# Side-chain swaps in an antibody against an XkdN-like protein

The target was an XkdN-like protein from Brevibacillus: MTDDLLKALLDADKKPEKEVPLKRFGTFRIRALDDQEIEDSQERATFGKTVDQTKKALIMIQKATIEPDWSHPDLLAKYETQDPVKVVEKTLLPGERIKLVSEILDLSGYDIGTAVDQVKN

The starting antibody Fv, numbered sequentially along each chain, was: VH: QVQLVQSGAEVKKPGSSVKVSCKASGGTDSSNLVSWVRQAPGQGLEYLGWILTTEDKTKYNEKFKGRVTITADKSTSTAYMELSSLRSEDTAVYYCARNSARSPESYGLDYWGQGTMVTVSS VL: DVVMTQSPLSLPVTLGQPASISCRSSQSVATSYGPNNLYWFQQRPGQSPRRLIYKVSNRSSGVPDRFSGSGSGTDFTLKISRVEAEDVGVYYCMQTMHDPPTFGQGTKLEIK

Computed backbone of the complex, before any changes:
């Protein structure tokens, strides 16, 4: 193992961030999810042995978003919910959800093809 | 920090109405959701309802449905709570409260007004 | 409505000693996506309520670290590690998961 590779591994940040432009809203900020967060999203979206991929995507978006704040009191009041995942669901168009999940999964180390399959299936 | 200043104490007869004002001043970090809470003398706290001023949207505790009306005037940064058909049981201190805009919850009640005593006596 | 039951209702405490207040909800206030929607307020004599704790265990700005909250589901606790004279007042828990938001009946903390 080279000294440069060792240094890169020692300096690695598991939670990279990026910006995602959305036409209706401007720029969102997102972060990568770790293994536990993705597993939790799947578990909370599982009914019996079947994973609700739409719900999993919504949970992943809620967990990964740094800006906006899905728990903002005005948003929760507007949609009459205490659940920020419901705010994500009621705010975003289906294409916006797909775009955000794709970017989150890419940032988390998945390739683009895998990211789309994780949402759709 | 936002400060909430309420109108002064009122003495009312049963069957009448009272309208309490709550003016916000200072600070830019509060949410647009204004809540109303009351406290009968020597008693606990009871939630009345809220208004989200940017949407002109209200929600009321069902217990008070038909008697409570919450409104706002954005030009003066003032919210109002009106309680009609007053009874002696409505004798209480009435508070307005608001969240910080940075609060991660809808009903955090970060900032409270000083309270308005409403006395209903026959 | 969700009933919030506090215990004890009266809490005489010696200065410098710990205090503990229990709050139980008649329905779960758990969320699937984060901390429970459970709050603690302090009302000093003659004053408006002041928020101490939000989302079970998070101290509001300016609240001393001798105040801590814990619990989940239906059972919650507010602790004061060392009671000071300024802590005299009534303490309320509140849930916001179910409409309408509801408060506990209050716990009066006094110095004995």
């Amino acid at each position: 193992m080279t000294d440069d590779l060792l240094k890169a591994l020692l300096d690695a940040d598991k939670k990279p961030e990026k910006e995602v432009p959305l036409k209706r809203f401007g720029t969102f900020r997102i972060r990568a999810l770790d293994d536990q967060e993705i597993e939790d999203s799947q578990e909370r979206a599982t009914f019996g042995k079947t994973v609700d991929q739409t719900k999993k995507a919504l949970i992943m978006i809620q967990k990964a978003t740094i800006e906006p704040d899905w728990s903002h009191p005005d948003l929760l009041a507007k949609y009459e919910t205490q659940d920020p995942v419901k705010v994500v669901e009621k705010t975003l168009l289906p294409g916006e959800r797909i775009k955000l999940v794709s970017e989150i999964l890419d940032l988390s180390g998945y390739d683009i093809g895998t990211a789309v399959d994780q949402v759709k299936n | 920090q936002v400060q909430l200043v309420q109108s002064g104490a009122e003495v009312k007869k049963p069957g009448s109405s009272v309208k309490v004002s709550c003016k916000a001043s200072g600070g830019t970090d509060s949410s647009n959701l204004v809540s109303w809470v009351r406290q009968a003398p020597g008693q606990g706290l009871e939630y009345l309802g809220w208004i989200l001023t940017t949407e002109d949207k209200t929600k009321y505790n069902e217990k008070f449905k038909g008697r409570v009306t919450i409104t706002a005037d954005k030009s003066t940064s003032t919210a109002y709570m009106e309680l009609s058909s007053l009874r002696s049981e409505d004798t209480a201190v009435y508070y307005c409260a608001r969240n910080s805009a940075r609060s991660p919850e809808s009903y955090g009640l970060d900032y409270w007004g000083q309270g308005t005593m409403v006395t209903v006596s026959s | 409505d969700v009933v919030m039951t506090q215990s004890p209702l009266s809490l005489p405490v010696t200065l410098g000693q710990p205090a503990s207040i229990s709050c139980r909800s008649s329905q779960s206030v758990a969320t699937s996506y984060g901390p429970n929607n459970l709050y603690w307020f302090q009302q000093r004599p003659g004053q408006s309520p002041r928020r101490l704790i939000y989302k079970v265990s998070n101290r509001s700005s300016g609240v001393p670290d001798r105040f801590s909250g814990s619990g989940s589901g239906t059972d919650f606790t507010l602790k004061i590690s060392r009671v000071e004279a300024e802590d005299v007042g009534v303490y309320y828990c509140m849930q916001t998961m179910h409409d309408p938001p509801t408060f506990g009946q209050g716990t009066k903390l006094e110095i004995k």

All structures and binding effects here came from computation rather than measurement.

## CDR-H2 and the light-chain edge

Heavy-chain Lys57Trp with light-chain Asn37Met: predicted binding deteriorated versus the starting template. Lys57 had formed a salt bridge with target Glu80 and a hydrogen bond to the target's Lys78 backbone, while Asn37 had grazed target Gln82. The variant could not be placed reliably, but losing the positive charge beside Glu80 was a plausible cost.

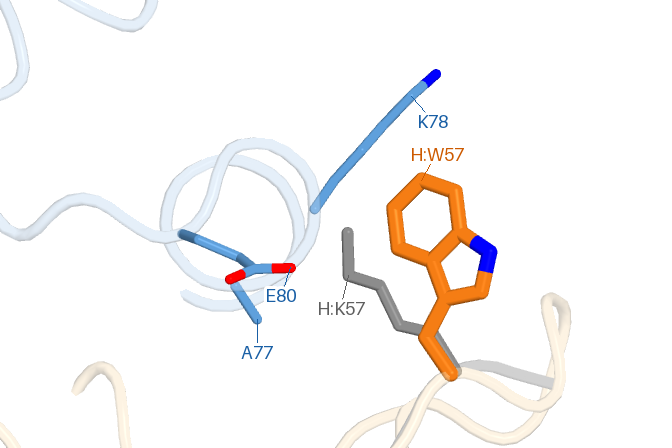
Heavy-chain Lys57Trp overlaid on the template's pose, with the old side chain gray, the new one orange, and target Ala77, Lys78 and Glu80 blue. Here and below, any dashes link polar atoms that lie close in one sampled model; some don't hold up in repeat predictions, and the text doesn't count them.

The variant with heavy-chain Leu52Arg and light-chain Met97Asn, modelled with the target, seemed a weaker binder. Leu52 had rested against target Asp74 and Lys78, and Met97 had brushed target Gln82. No dependable pose emerged, though arginine may have been repelled by Lys78.

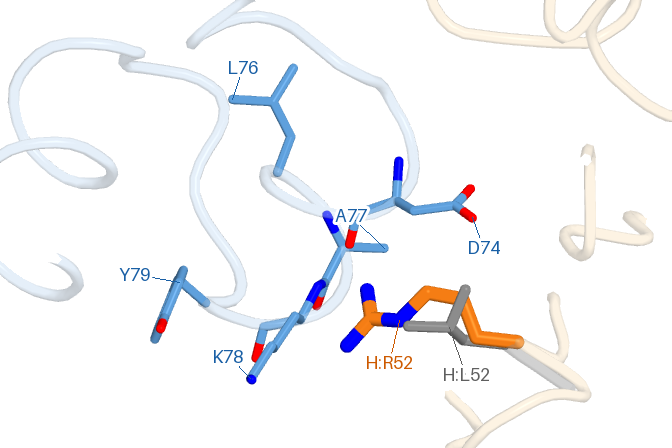
Heavy-chain Leu52Arg overlaid on the template's pose near target Asp74, Ala77 and Lys78.

## CDR-H3, with a swap in CDR-L1

Predicted binding after heavy-chain Asn99Ser and light-chain Tyr33Asn was, tentatively, reduced. Asn99 had lain against target Pro73, and Tyr33 against target Asp83. Both swaps shortened side chains and perhaps loosened that packing, but the new geometry was uncertain. The starting design remained the template.

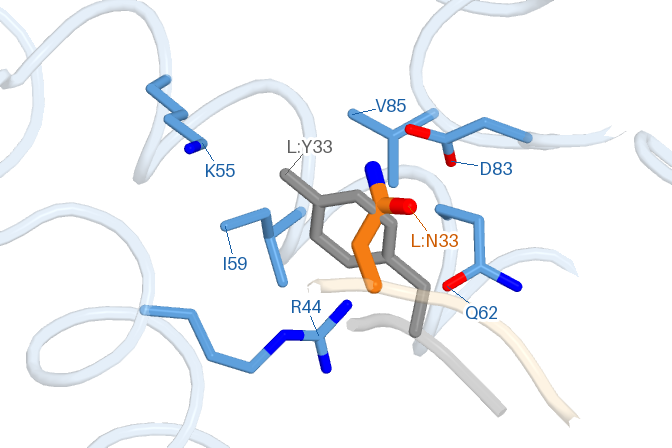
Light-chain Tyr33Asn overlaid on the template's pose near target Arg44, Gln62 and Asp83.

Heavy-chain Ser103Arg and Pro104Gly likely favored complex formation in the model. Ser103 had scarcely reached target Asp69, whereas arginine lay along target Ile66 and Asp69 and hydrogen-bonded to the target backbone at Thr65 and Ile66. Its length and several hydrogen-bond donors suit exposed carbonyls. Gly104 made no lasting contact, but may have freed a loop that proline had stiffened. This pair entered the template.

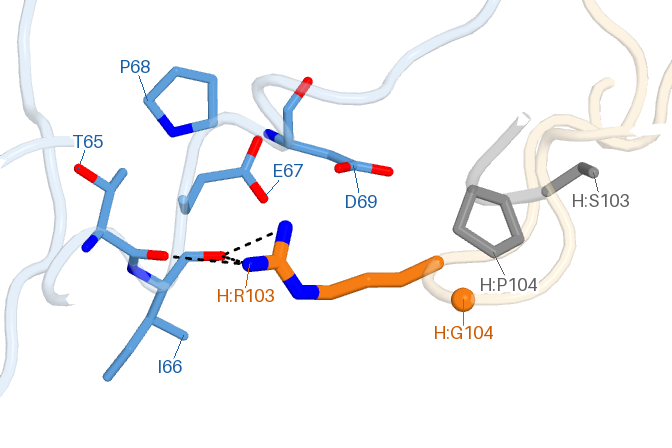
Heavy-chain Ser103Arg and Pro104Gly near target Thr65, Ile66 and Asp69, with the old binder overlaid on the new pose.

The heavy-chain Ser106Phe and Tyr107Asn variant probably bound about equally, by prediction. Phe106 extended serine's contact with target Pro73 to Asp69, Ser71 and His72. Asn107, however, gave up tyrosine's hydrogen bond to the target's Ser71 backbone and most of its packing on Ser71 and Leu76. Gain and loss may have cancelled, and neither swap was kept.

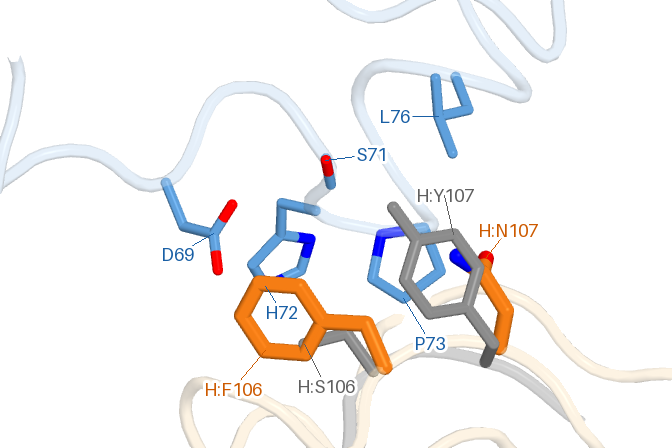
Heavy-chain Ser106Phe and Tyr107Asn beside target Ser71, Pro73 and Leu76.

## CDR-H1 and target Asp74

Heavy-chain Ser31Thr and Asn32Asp pushed predicted binding sharply downward. Both original residues had hydrogen-bonded to target Asp74, Asn32 through its backbone as well as its side chain. The variant had no trustworthy pose, but a new carboxylate facing Asp74 suggested charge repulsion.

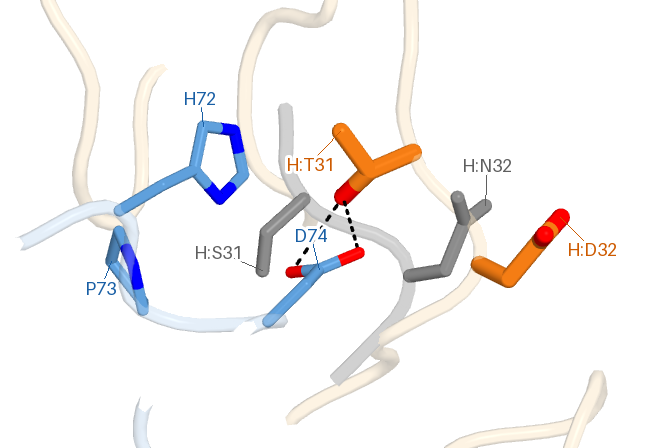
Heavy-chain Ser31Thr and Asn32Asp beside target His72, Pro73 and Asp74.

With heavy-chain Ser31Ala and light-chain Ser32Arg, computed binding deteriorated greatly versus the template. Alanine lacked the hydroxyl that had bonded to target Asp74, while arginine put bulk and positive charge where serine had skimmed target Arg44. Neither swap could be singled out, and the new contacts were unclear.

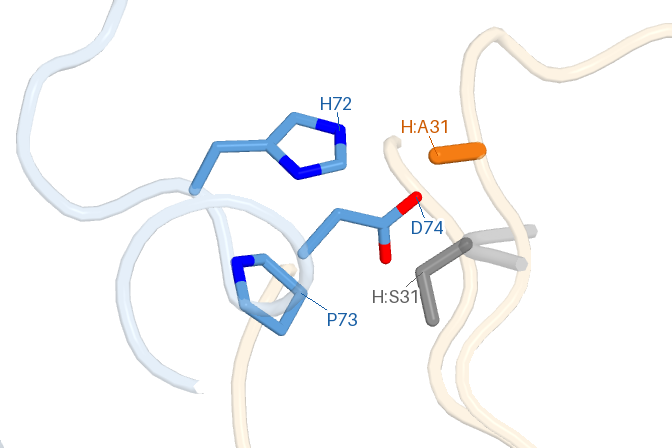
Heavy-chain Ser31Ala overlaid on the template's pose near target Pro73 and Asp74.

Modelled with the target, the heavy-chain Ser31Asp and Leu33Tyr variant appeared a much weaker binder. Its placement was unresolved. Aspartate might have repelled serine's former partner, target Asp74, and tyrosine might have crowded the spot where leucine had met target Ala77. None of these three variants replaced the template.

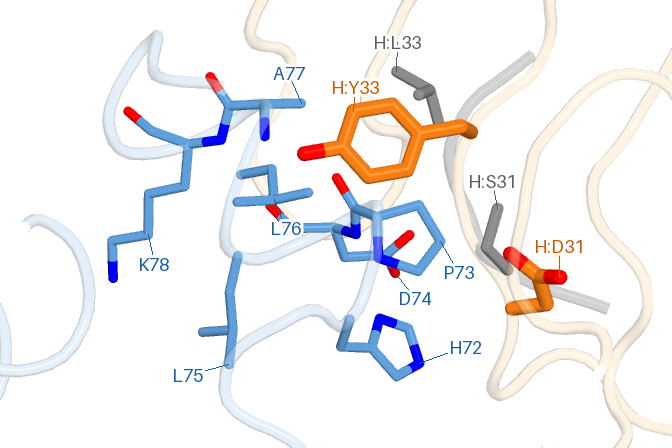
Heavy-chain Ser31Asp and Leu33Tyr overlaid on the template's pose near target Pro73, Asp74 and Ala77.

## Around target Pro73 and Ala77

Predicted binding after heavy-chain Trp50Gln and Ser106Gly looked greatly improved. The local contacts did not explain this, since tryptophan's packing on target Ala77 and serine's on target Pro73 both faded to glancing touches. Elsewhere, the heavy-chain Gly104 backbone gained a hydrogen bond to target Asp69, and light-chain Thr31 settled against target Asp83 and Pro84. Heavy-chain Lys57 lost its bond to target Lys78, and light-chain Tyr33 left Asp83. Glycine's flexibility may have let the interface resettle. Both swaps were carried forward.

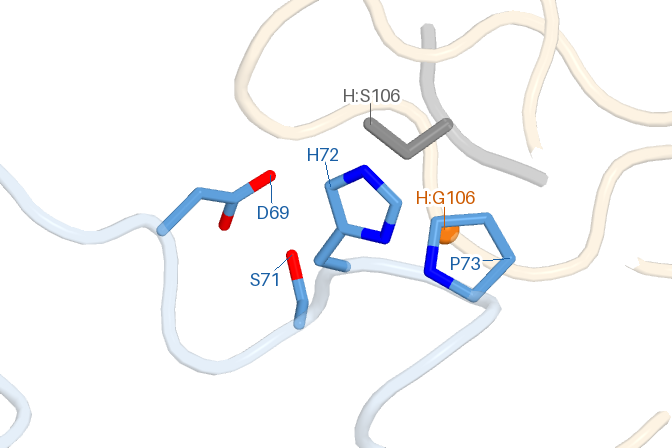
Heavy-chain Ser106Gly beside target Asp69, Ser71 and Pro73.

Heavy-chain Gln50Trp and Tyr107Phe were expected to favor complex formation. The restored tryptophan again covered target Ala77. Where tyrosine had only skirted target Leu76 and Gln82, phenylalanine packed against both, plus Pro73 and Ala77, so this largely nonpolar patch may have preferred a ring without a hydroxyl. Among other shifts, heavy-chain Glu55 reached target Lys78, while heavy-chain Leu33 drew back from Ala77. This variant became the template.

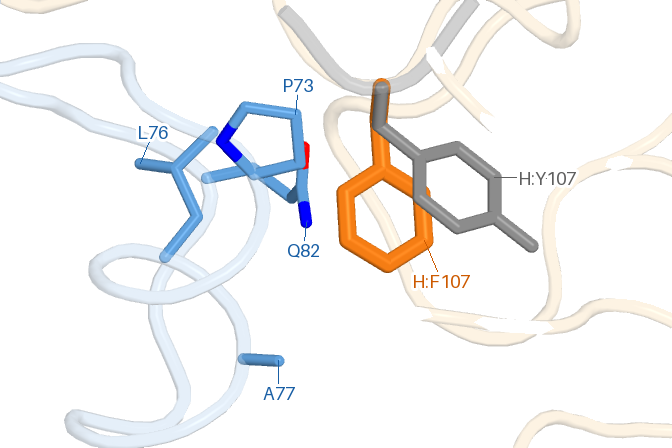
Heavy-chain Tyr107Phe beside target Pro73, Leu76, Ala77 and Gln82.

## CDR-L1 and the heavy-chain loops

The light-chain Ala30Glu and Tyr33Asp variant probably bound better, according to the model. Alanine had lacked a steady partner, but Glu30 formed a salt bridge with target Arg44. Asp33 kept the backbone hydrogen bond to target Lys63 and added a bond to target Gln62, though it lost target Pro84 and sat near the like charge of Asp83. The new polar contacts apparently outweighed those costs, and both swaps were kept.

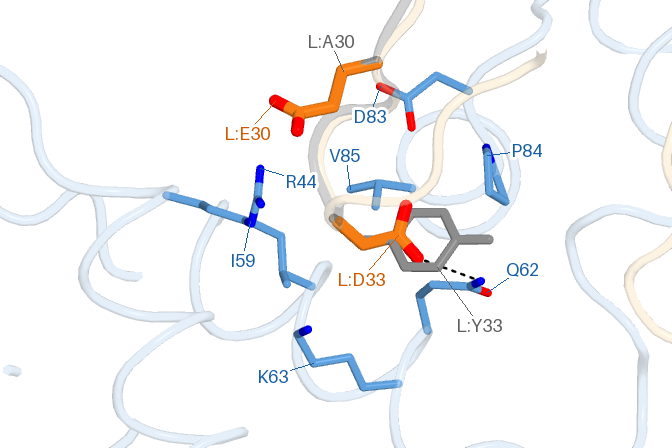
Light-chain Ala30Glu and Tyr33Asp beside target Arg44, Gln62, Lys63 and Asp83.

Heavy-chain Leu33Val and Phe107Trp basically left predicted binding where it was. Valine packed on target Pro73, which leucine had only grazed, and tryptophan added target Ala77 to phenylalanine's contacts. Meanwhile, heavy-chain Ser31 lost its hydrogen bond to target Asp74. The extra packing brought no evident net benefit, and the template stood.

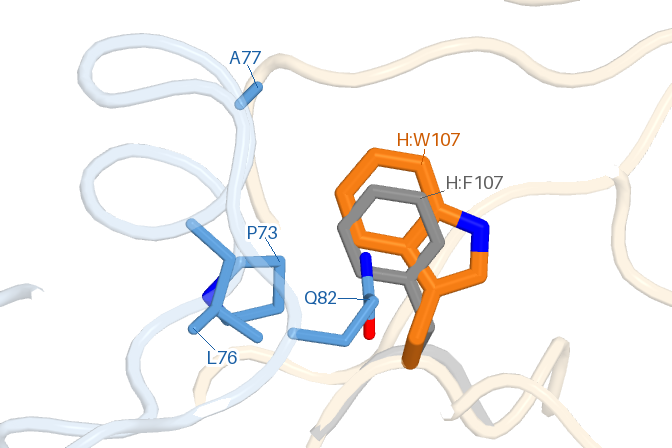
Heavy-chain Phe107Trp beside target Pro73, Leu76, Ala77 and Gln82.

Light-chain Ser32Glu with Gly34Gln: predicted binding deteriorated steeply versus the template. Ser32 had hydrogen-bonded to target Asp83 through both backbone and side chain, and packed on target Val85. Glutamate instead paired with target Lys55, while Gln34 found no steady partner. Target Arg44 switched its salt bridge from light-chain Glu30 to Asp33. Repulsion from Asp83, or the loss of a flexible glycine, may have displaced the loop. The pair was dropped.

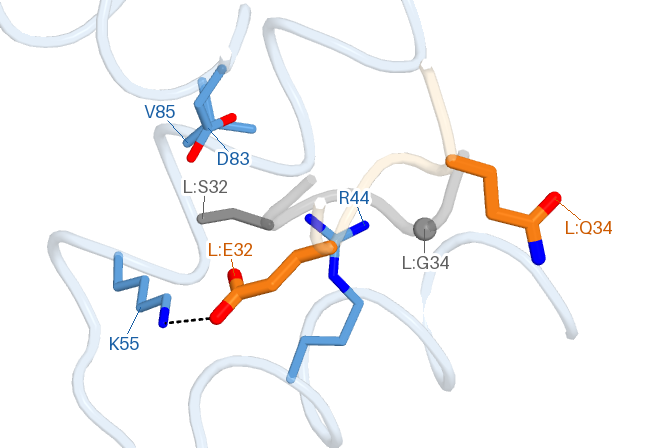
Light-chain Ser32Glu and Gly34Gln beside target Arg44, Lys55, Asp83 and Val85.

The heavy-chain Ser31Trp and Glu55Asp variant, modelled in complex, seemed no different as a binder. Asp55 preserved the salt bridge with target Lys78. Trp31 lost serine's contacts with target Pro73 and Asp74, and heavy-chain Asn32 lost its backbone bond to Asp74, while heavy-chain Leu33 gained packing on Pro73. Ser31 therefore appeared dispensable here, hinting that its partner swaps mattered in the earlier losses. The template was unchanged.

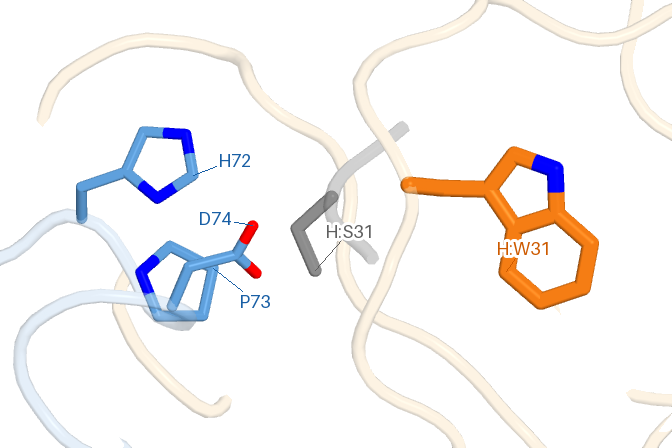
Heavy-chain Ser31Trp beside target His72, Pro73 and Asp74.

## The whole interface

The best design, predicted to bind far better than the start, carried heavy-chain Ser103Arg, Pro104Gly, Ser106Gly and Tyr107Phe with light-chain Ala30Glu and Tyr33Asp: VH: QVQLVQSGAEVKKPGSSVKVSCKASGGTDSSNLVSWVRQAPGQGLEYLGWILTTEDKTKYNEKFKGRVTITADKSTSTAYMELSSLRSEDTAVYYCARNSARRGEGFGLDYWGQGTMVTVSS VL: DVVMTQSPLSLPVTLGQPASISCRSSQSVETSDGPNNLYWFQQRPGQSPRRLIYKVSNRSSGVPDRFSGSGSGTDFTLKISRVEAEDVGVYYCMQTMHDPPTFGQGTKLEIK

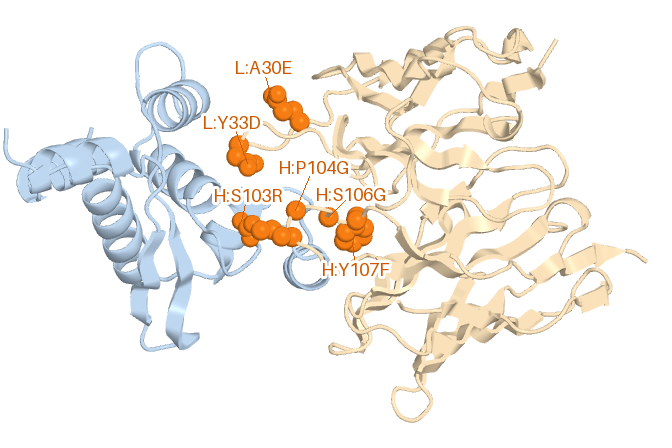
The final complex, with the target pale blue, the antibody pale orange and side chains that differ from the start as orange spheres.

Because swaps came in pairs, preferences at single positions remained inferences. On the heavy chain, the predictions favored Arg103 reaching target Asp69 and the nearby backbone, glycines at 104 and 106, and nonpolar rings at 50 and 107 against the target's Pro73–Ala77 surface. They also favored keeping neutral Asn32 at target Asp74, hydrophobic Leu52 alongside, an acid at 55 for target Lys78, and Lys57 for target Glu80.

On the light chain, they favored an acid at 30 for target Arg44, a small hydrogen-bond donor at 32 for target Asp83, and Asp33 for target Gln62. They disfavored variants with acids at heavy-chain 31 or 32, arginine at heavy-chain 52, tyrosine at heavy-chain 33, or a long side chain of either charge at light-chain 32.